Interviewer: The target is a SnoaL-like domain-containing protein: MIENSEEKKYSKYNIESLEQLIELWEKTYNEQGKLDWSHLLPYYADDIVFRDSIQEIHGIDEFKAMVERLTKRSQELRMKIVNAVKEGNLIFVEWEMTILFKKTRKSVVYGASRLILNDEGKIASQRDYYDLWGDIFDNIPGFNKLYRKFMRRVFG

The starting binder is: SREKLKELIELFEQMVDTVVNWWEKNPGGPDATDDDYEQLQDLKRFLGAPLAKIAAGALGLSPELSKEIYDAMVDISDRKFDAAEAKR

Predicted complex (target, then binder):
Amino acid sequence: MIENSEEKKYSKYNIESLEQLIELWEKTYNEQGKLDWSHLLPYYADDIVFRDSIQEIHGIDEFKAMVERLTKRSQELRMKIVNAVKEGNLIFVEWEMTILFKKTRKSVVYGASRLILNDEGKIASQRDYYDLWGDIFDNIPGFNKLYRKFMRRVFG
Amino acid sequence: SREKLKELIELFEQMVDTVVNWWEKNPGGPDATDDDYEQLQDLKRFLGAPLAKIAAGALGLSPELSKEIYDAMVDISDRKFDAAEAKR
């Protein structure tokens, strides 16, 4: 049992291998079978900087709130790590995230993350790369085809 | 060509209709929660004025025609998303 544990608890939570990271990230359901990704939080630095296609977040409190909003909004959320490489403190992962927000078809978001570990082995920087329009809206029937056609006519 | 631009505007309208109609079925409308309406505003943010500005800028048009395209896209987005929001 960990009691007076703020420093000691977090000093135990470091990323040492890709196998460990994969297990941590792919576990989106807790022991009670509920969607809950909060076990990740001790592996993030208090001063984490997170950036994705829609926001930039500073600090563990805002990061926790973001993770909780994502899991609360989702009926189903599953993470699959497809590839990962680690070079010192730098980690790149390629992932597929299956999301079901409502009573609709499941969609898959294809993305990648760049992670930087600090000297304690915690994630201090994370950048997520994914296609917001094509991948996120794929569960809306017919949208992806229209979006691709529109973008081709604007930019193609 | 103006025919090409009309087709682009019609395509954009189809995109907005598809998203709004989907939102209203899932669950939208009278059963929608505050979180659902927050999602509607997020969808408008991505399929509204910023996209219209990018598209109008990328098409290489005269300033007048660029404004015309921008205004048409924003009008479509505002009208359809605001009509869905008004049911709140």

Designer: All structures and effects on binding here come from computational prediction, not laboratory measurement.

Interviewer: My colleague thinks V19→L with F46→I weakens binding. Do you agree?

Designer: Yes, it is predicted to be weaker. Binder V19, in helix 1, rests on target F143, while binder F46, in helix 2, contacts target I54, L132 and W133. The mutant has no reliable placement. Losing the broad aromatic ring may matter, but either replacement could be responsible. The starting design remains the incumbent.

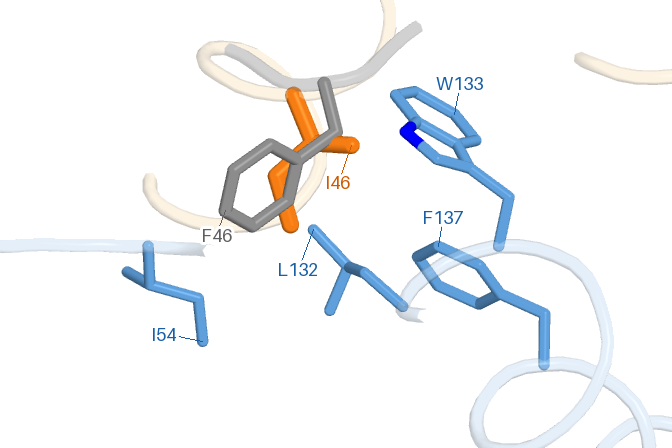
F46→I with target I54, L132, W133 and F137; close-ups show old side chains in gray, new ones in orange and target residues in blue. In every panel, a dashed line is a polar contact in that particular model; a bond that most other predictions lack is treated as absent in the text.

Interviewer: If the incumbent acquires T18→E and W22→Y, which way does binding move?

Designer: Downward, in the prediction. In helix 1, T18 meets target F143 and W22 covers target T104 and I140. Afterward, the docking is uncertain. A charge beside a nonpolar patch and a smaller ring could both cost something, so neither is kept.

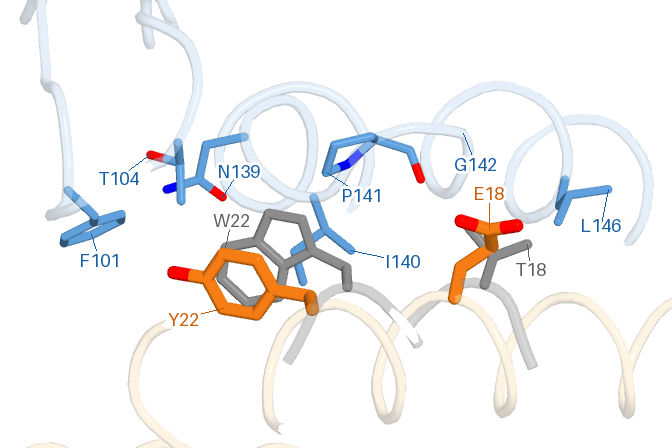
W22→Y and T18→E, with target residues including T104, I140 and L146.

Interviewer: Can T18→V with Q39→D be regarded as beneficial?

Designer: No, the pair is computed to be detrimental and is dropped. Valine ought to suit target F143, and Q39, in helix 2, has no consistent target contact to lose, yet no dependable complex emerges. The contacts don't explain this.

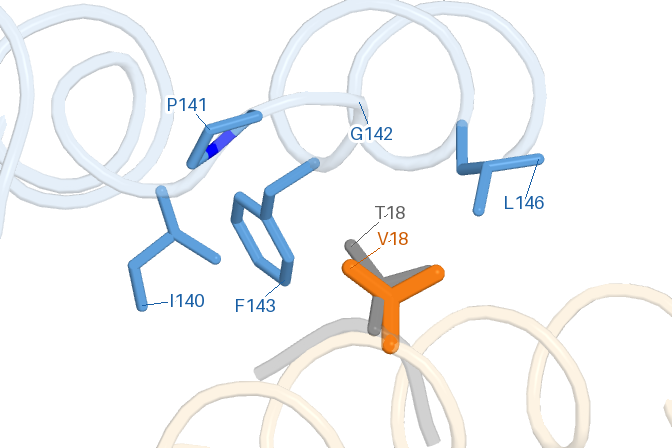
T18→V, with target I140, P141, G142, F143 and L146.

Interviewer: Is binding worse or better with M15→G, L51→I and I54→M?

Designer: Worse, as modelled, so the incumbent stays. M15 reaches from helix 1 to target F143, L146, Y147 and F150. In helix 2, binder L51 and I54 meet target F150 and F155, respectively. The mutant finds no clear position. I suspect glycine, which removes a central side chain and destabilizes helices, but it isn't tested alone.

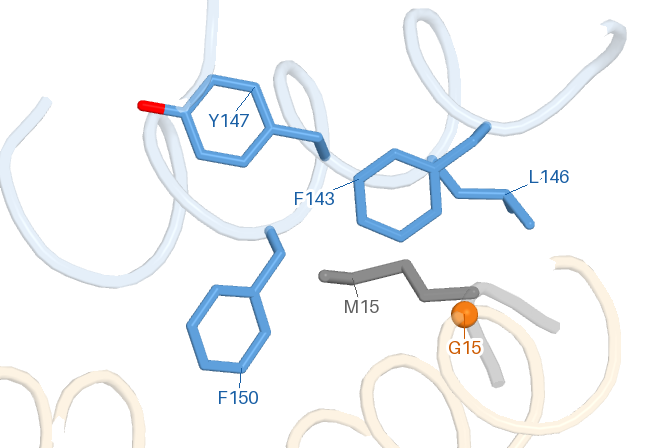
M15→G, with target F143, L146, Y147 and F150.

Interviewer: How would you classify Q39→V with A55→F: enhancing, neutral or detrimental?

Designer: Detrimental to predicted affinity, and discarded. A55, in helix 2, sits against target F150 and V154, where a ring may not fit. With the mutant's placement unresolved, crowding is only a guess, and Q39→V could contribute.

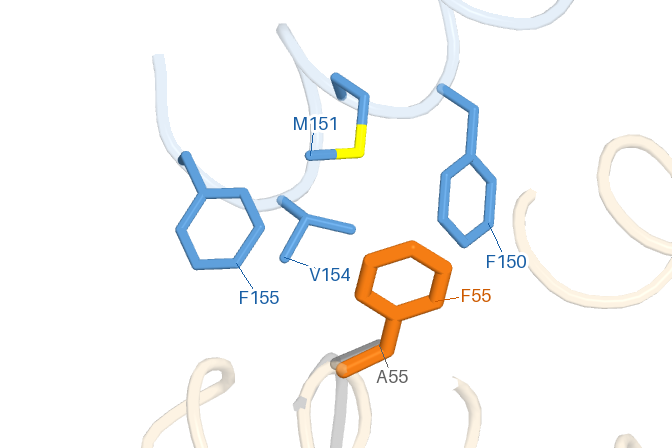
A55→F, with target F150, M151, V154 and F155.

Interviewer: My colleague expects poorer binding from P27→Q, L47→I and L51→W. What is your opinion?

Designer: The prediction agrees, leaving the incumbent unchanged. Loop residue P27 touches target K102, L47 in helix 2 meets target W133 and F143, and L51 meets target F150. No convincing arrangement survives. A looser loop, a differently branched side chain or tryptophan's bulk could each disturb the fit.

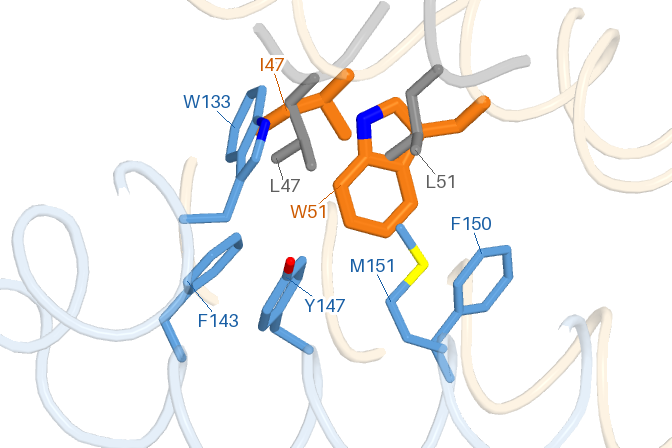
L51→W and L47→I, with target W133, F143, Y147, F150 and M151.

Interviewer: Suppose the incumbent takes Q39→D and L43→I. Where does binding go?

Designer: Most likely down, by the model, and both are set aside. L43, in helix 2, lies against target F137; the mutant cannot be placed with confidence. Aspartate and isoleucine favor helices less than the residues they replace. Q39→D now appears in two weaker mutants, which is suggestive but not proof.

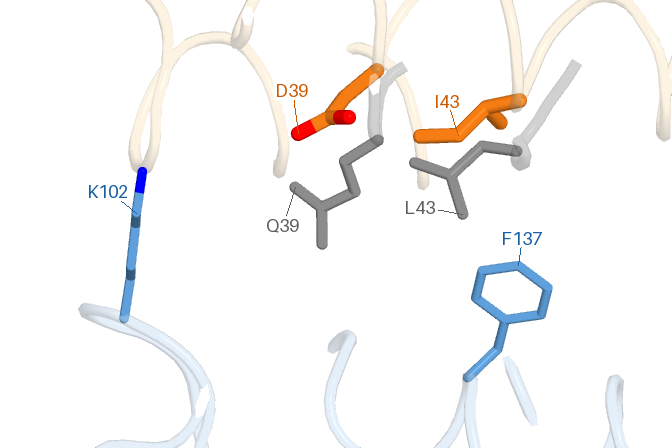
L43→I and Q39→D, with target K102 and F137.

Interviewer: Do T18→V and L59→K benefit engagement of the target?

Designer: Yes, they are predicted to help, and this becomes the incumbent. V18 keeps the contact with target F143, swapping a hydroxyl for a methyl that plausibly suits the ring better. Loop residue 59 goes from resting on target V154 to grazing it. Binder V19 gains target F137 and I140, and binder K4 hydrogen-bonds to the backbone of target R153, although some packing elsewhere is lost. Neither replacement earns sole credit, but the earlier setback with T18→V now points more toward Q39→D.

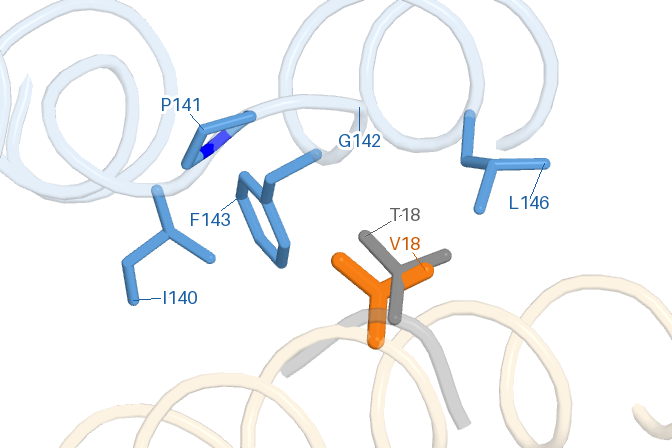
T18→V, with target I140, P141, G142, F143 and L146.

Interviewer: Better or worse with L11→D and Q39→L?

Designer: Much worse in the prediction, so neither carries forward. L11, in helix 1, lies on target K149 and F150, while Q39 only brushes target R73. The mutant has no trustworthy docking. Aspartate might pair with the lysine, but burying its charge against the phenylalanine is probably costly.

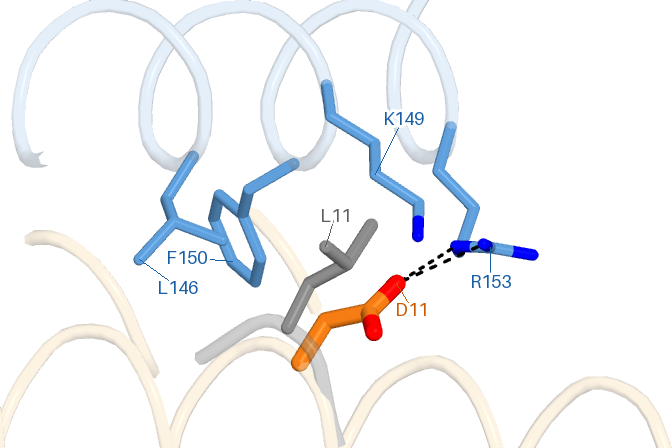
L11→D, with target L146, K149, F150 and R153.

Interviewer: Classify V20→T with L47→M.

Designer: Neutral for computed affinity, so the incumbent holds. Position 20, in helix 1, makes no lasting target contact either way. Methionine meets target F137 and F143 just as leucine does, apparently an even exchange of nonpolar side chains. Binder K4 loses its hydrogen bond.

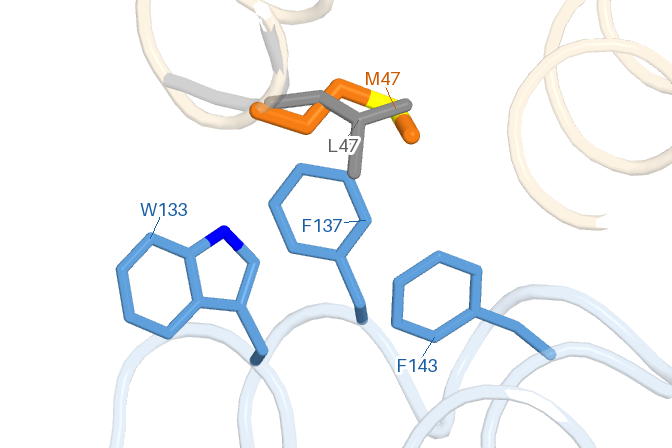
L47→M, with target W133, F137 and F143.

Interviewer: Does L11→V with F12→Q bind more poorly, as my colleague believes?

Designer: Yes, according to the model, and it is dropped. V11 retains target K149 and F150 and adds L146, while position 12, also in helix 1, only skims F150 before and after. Binder V19 loses target F137, and K4 its hydrogen bond. Smaller or more polar residues may support the helix's packing less well, though the contacts give no clear cause.

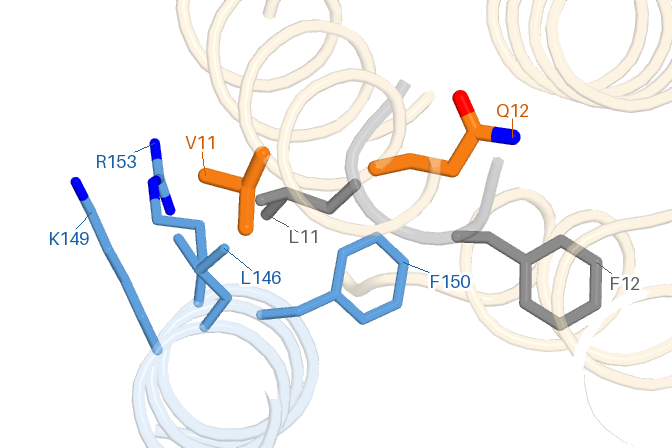
L11→V and F12→Q, with target L146, K149, F150 and R153.

Interviewer: Given L8→A, T33→D and L47→M, which direction would binding take?

Designer: Sharply upward, by prediction, making this the incumbent. Position 8, in helix 1, keeps target F150 and R153 but releases V154. Loop position 33 has no steady target contact either way. M47 retains target F137 and F143 and adds both packing and a hydrogen bond, through its backbone, with target W133. Binder F12 and M15 also reach that tryptophan. Perhaps the smaller alanine lets the helices settle around it. Since L47→M brought no gain alongside V20→T, I credit the combination.

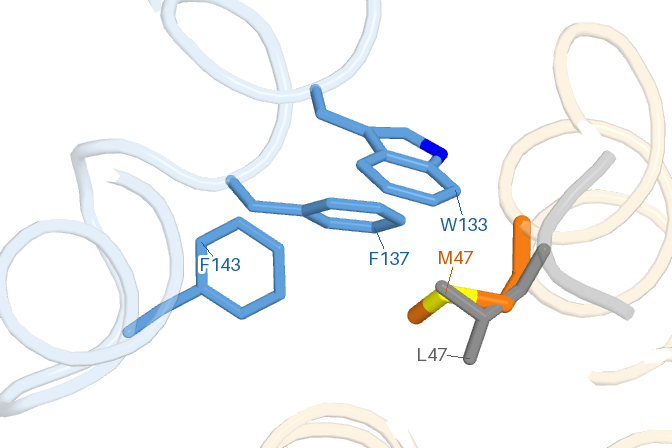
L47→M, with target W133, F137 and F143.

Interviewer: Is D35→G with E38→F beneficial?

Designer: No, it is predicted to be highly detrimental, and the incumbent stands. Both sit in helix 2. Position 35 has only glancing contacts, but E38 forms a salt bridge with target R73. Phenylalanine gives that up for target F101 and I136. Binder F12 and M15 lose target W133, and binder D36 loses its salt bridge with target K103. The new nonpolar contacts seem poor compensation, and glycine may also loosen the helix.

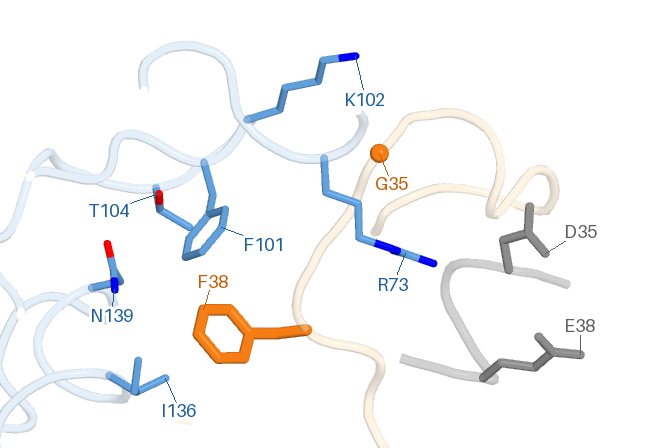
E38→F and D35→G, with the old binder laid onto the new pose and target residues including R73, F101, K102 and I136.

Interviewer: Do K4→R and A49→K make binding worse or better?

Designer: Far worse, as computed, so neither stays. In helix 1, K4 hardly reaches target R153, whereas arginine hydrogen-bonds to the backbone of target R152. In helix 2, A49 sits on target I54, a contact lysine abandons. Binder R45 also loses target I54, and binder F12 and M15 again lose target W133. A long, charged side chain may suit that nonpolar spot badly.

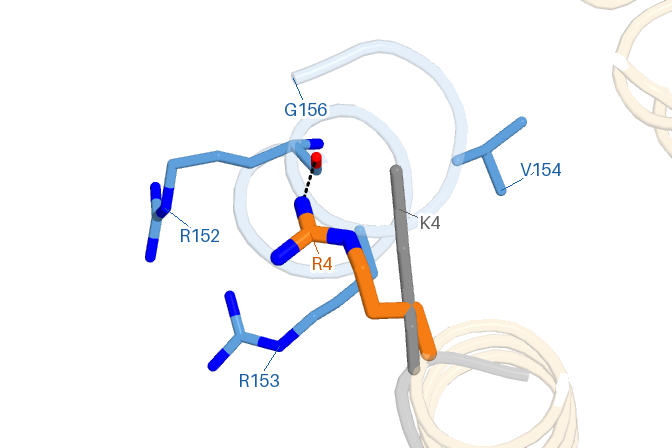
K4→R, with target R152, R153, V154 and G156.

Interviewer: Are V18→D, F46→I and M47→R enhancing, neutral or detrimental?

Designer: Strongly detrimental to predicted affinity, and not adopted. V18 covers target F143 and L146; F46 spans target I54, L132, I136 and F137; M47 meets target W133, F137 and F143. No credible complex remains. Putting charges into this hydrophobic surface while removing a ring is the likely reason.

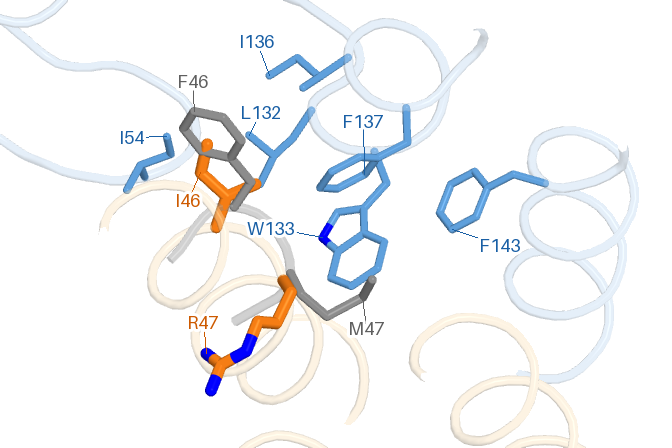
F46→I and M47→R, with target I54, L132, W133, I136, F137 and F143.

Interviewer: Which design comes out best overall?

Designer: The one carrying L8→A, T18→V, T33→D, L47→M and L59→K, predicted to bind far better than the start, with a confidently modelled interface: SREKLKEAIELFEQMVDVVVNWWEKNPGGPDADDDDYEQLQDLKRFMGAPLAKIAAGAKGLSPELSKEIYDAMVDISDRKFDAAEAKR

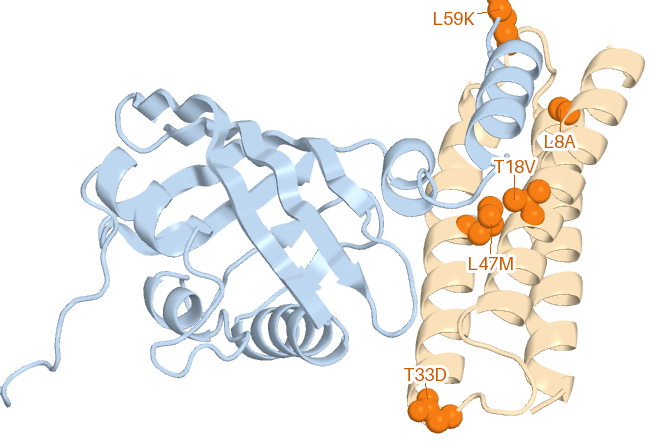
The final complex, with the target pale blue, the binder pale orange and side chains differing from the start as orange spheres.

Interviewer: What does this target want from a binder?

Designer: The predictions favor nonpolar coverage of target W133, F137, F143, L146 and F150. Binder helix 1 supplies L11, F12, M15, V18 and V19, with W22 over target I140. Helix 2 supplies L43, aromatic F46, flexible M47, L51 and I54. Small residues appear to suit binder positions 8, 49 and 55.

Around that core, the best model uses acidic side chains: binder E7 pairs with target R153, D36 with target K103, and E38 and D42 with target R73. The predictions argue against charges at binder positions 11, 18, 47 and 49, glycine in the helices, and extra bulk at 51 or 55. Because the replacements come in groups, each single-position preference remains an inference.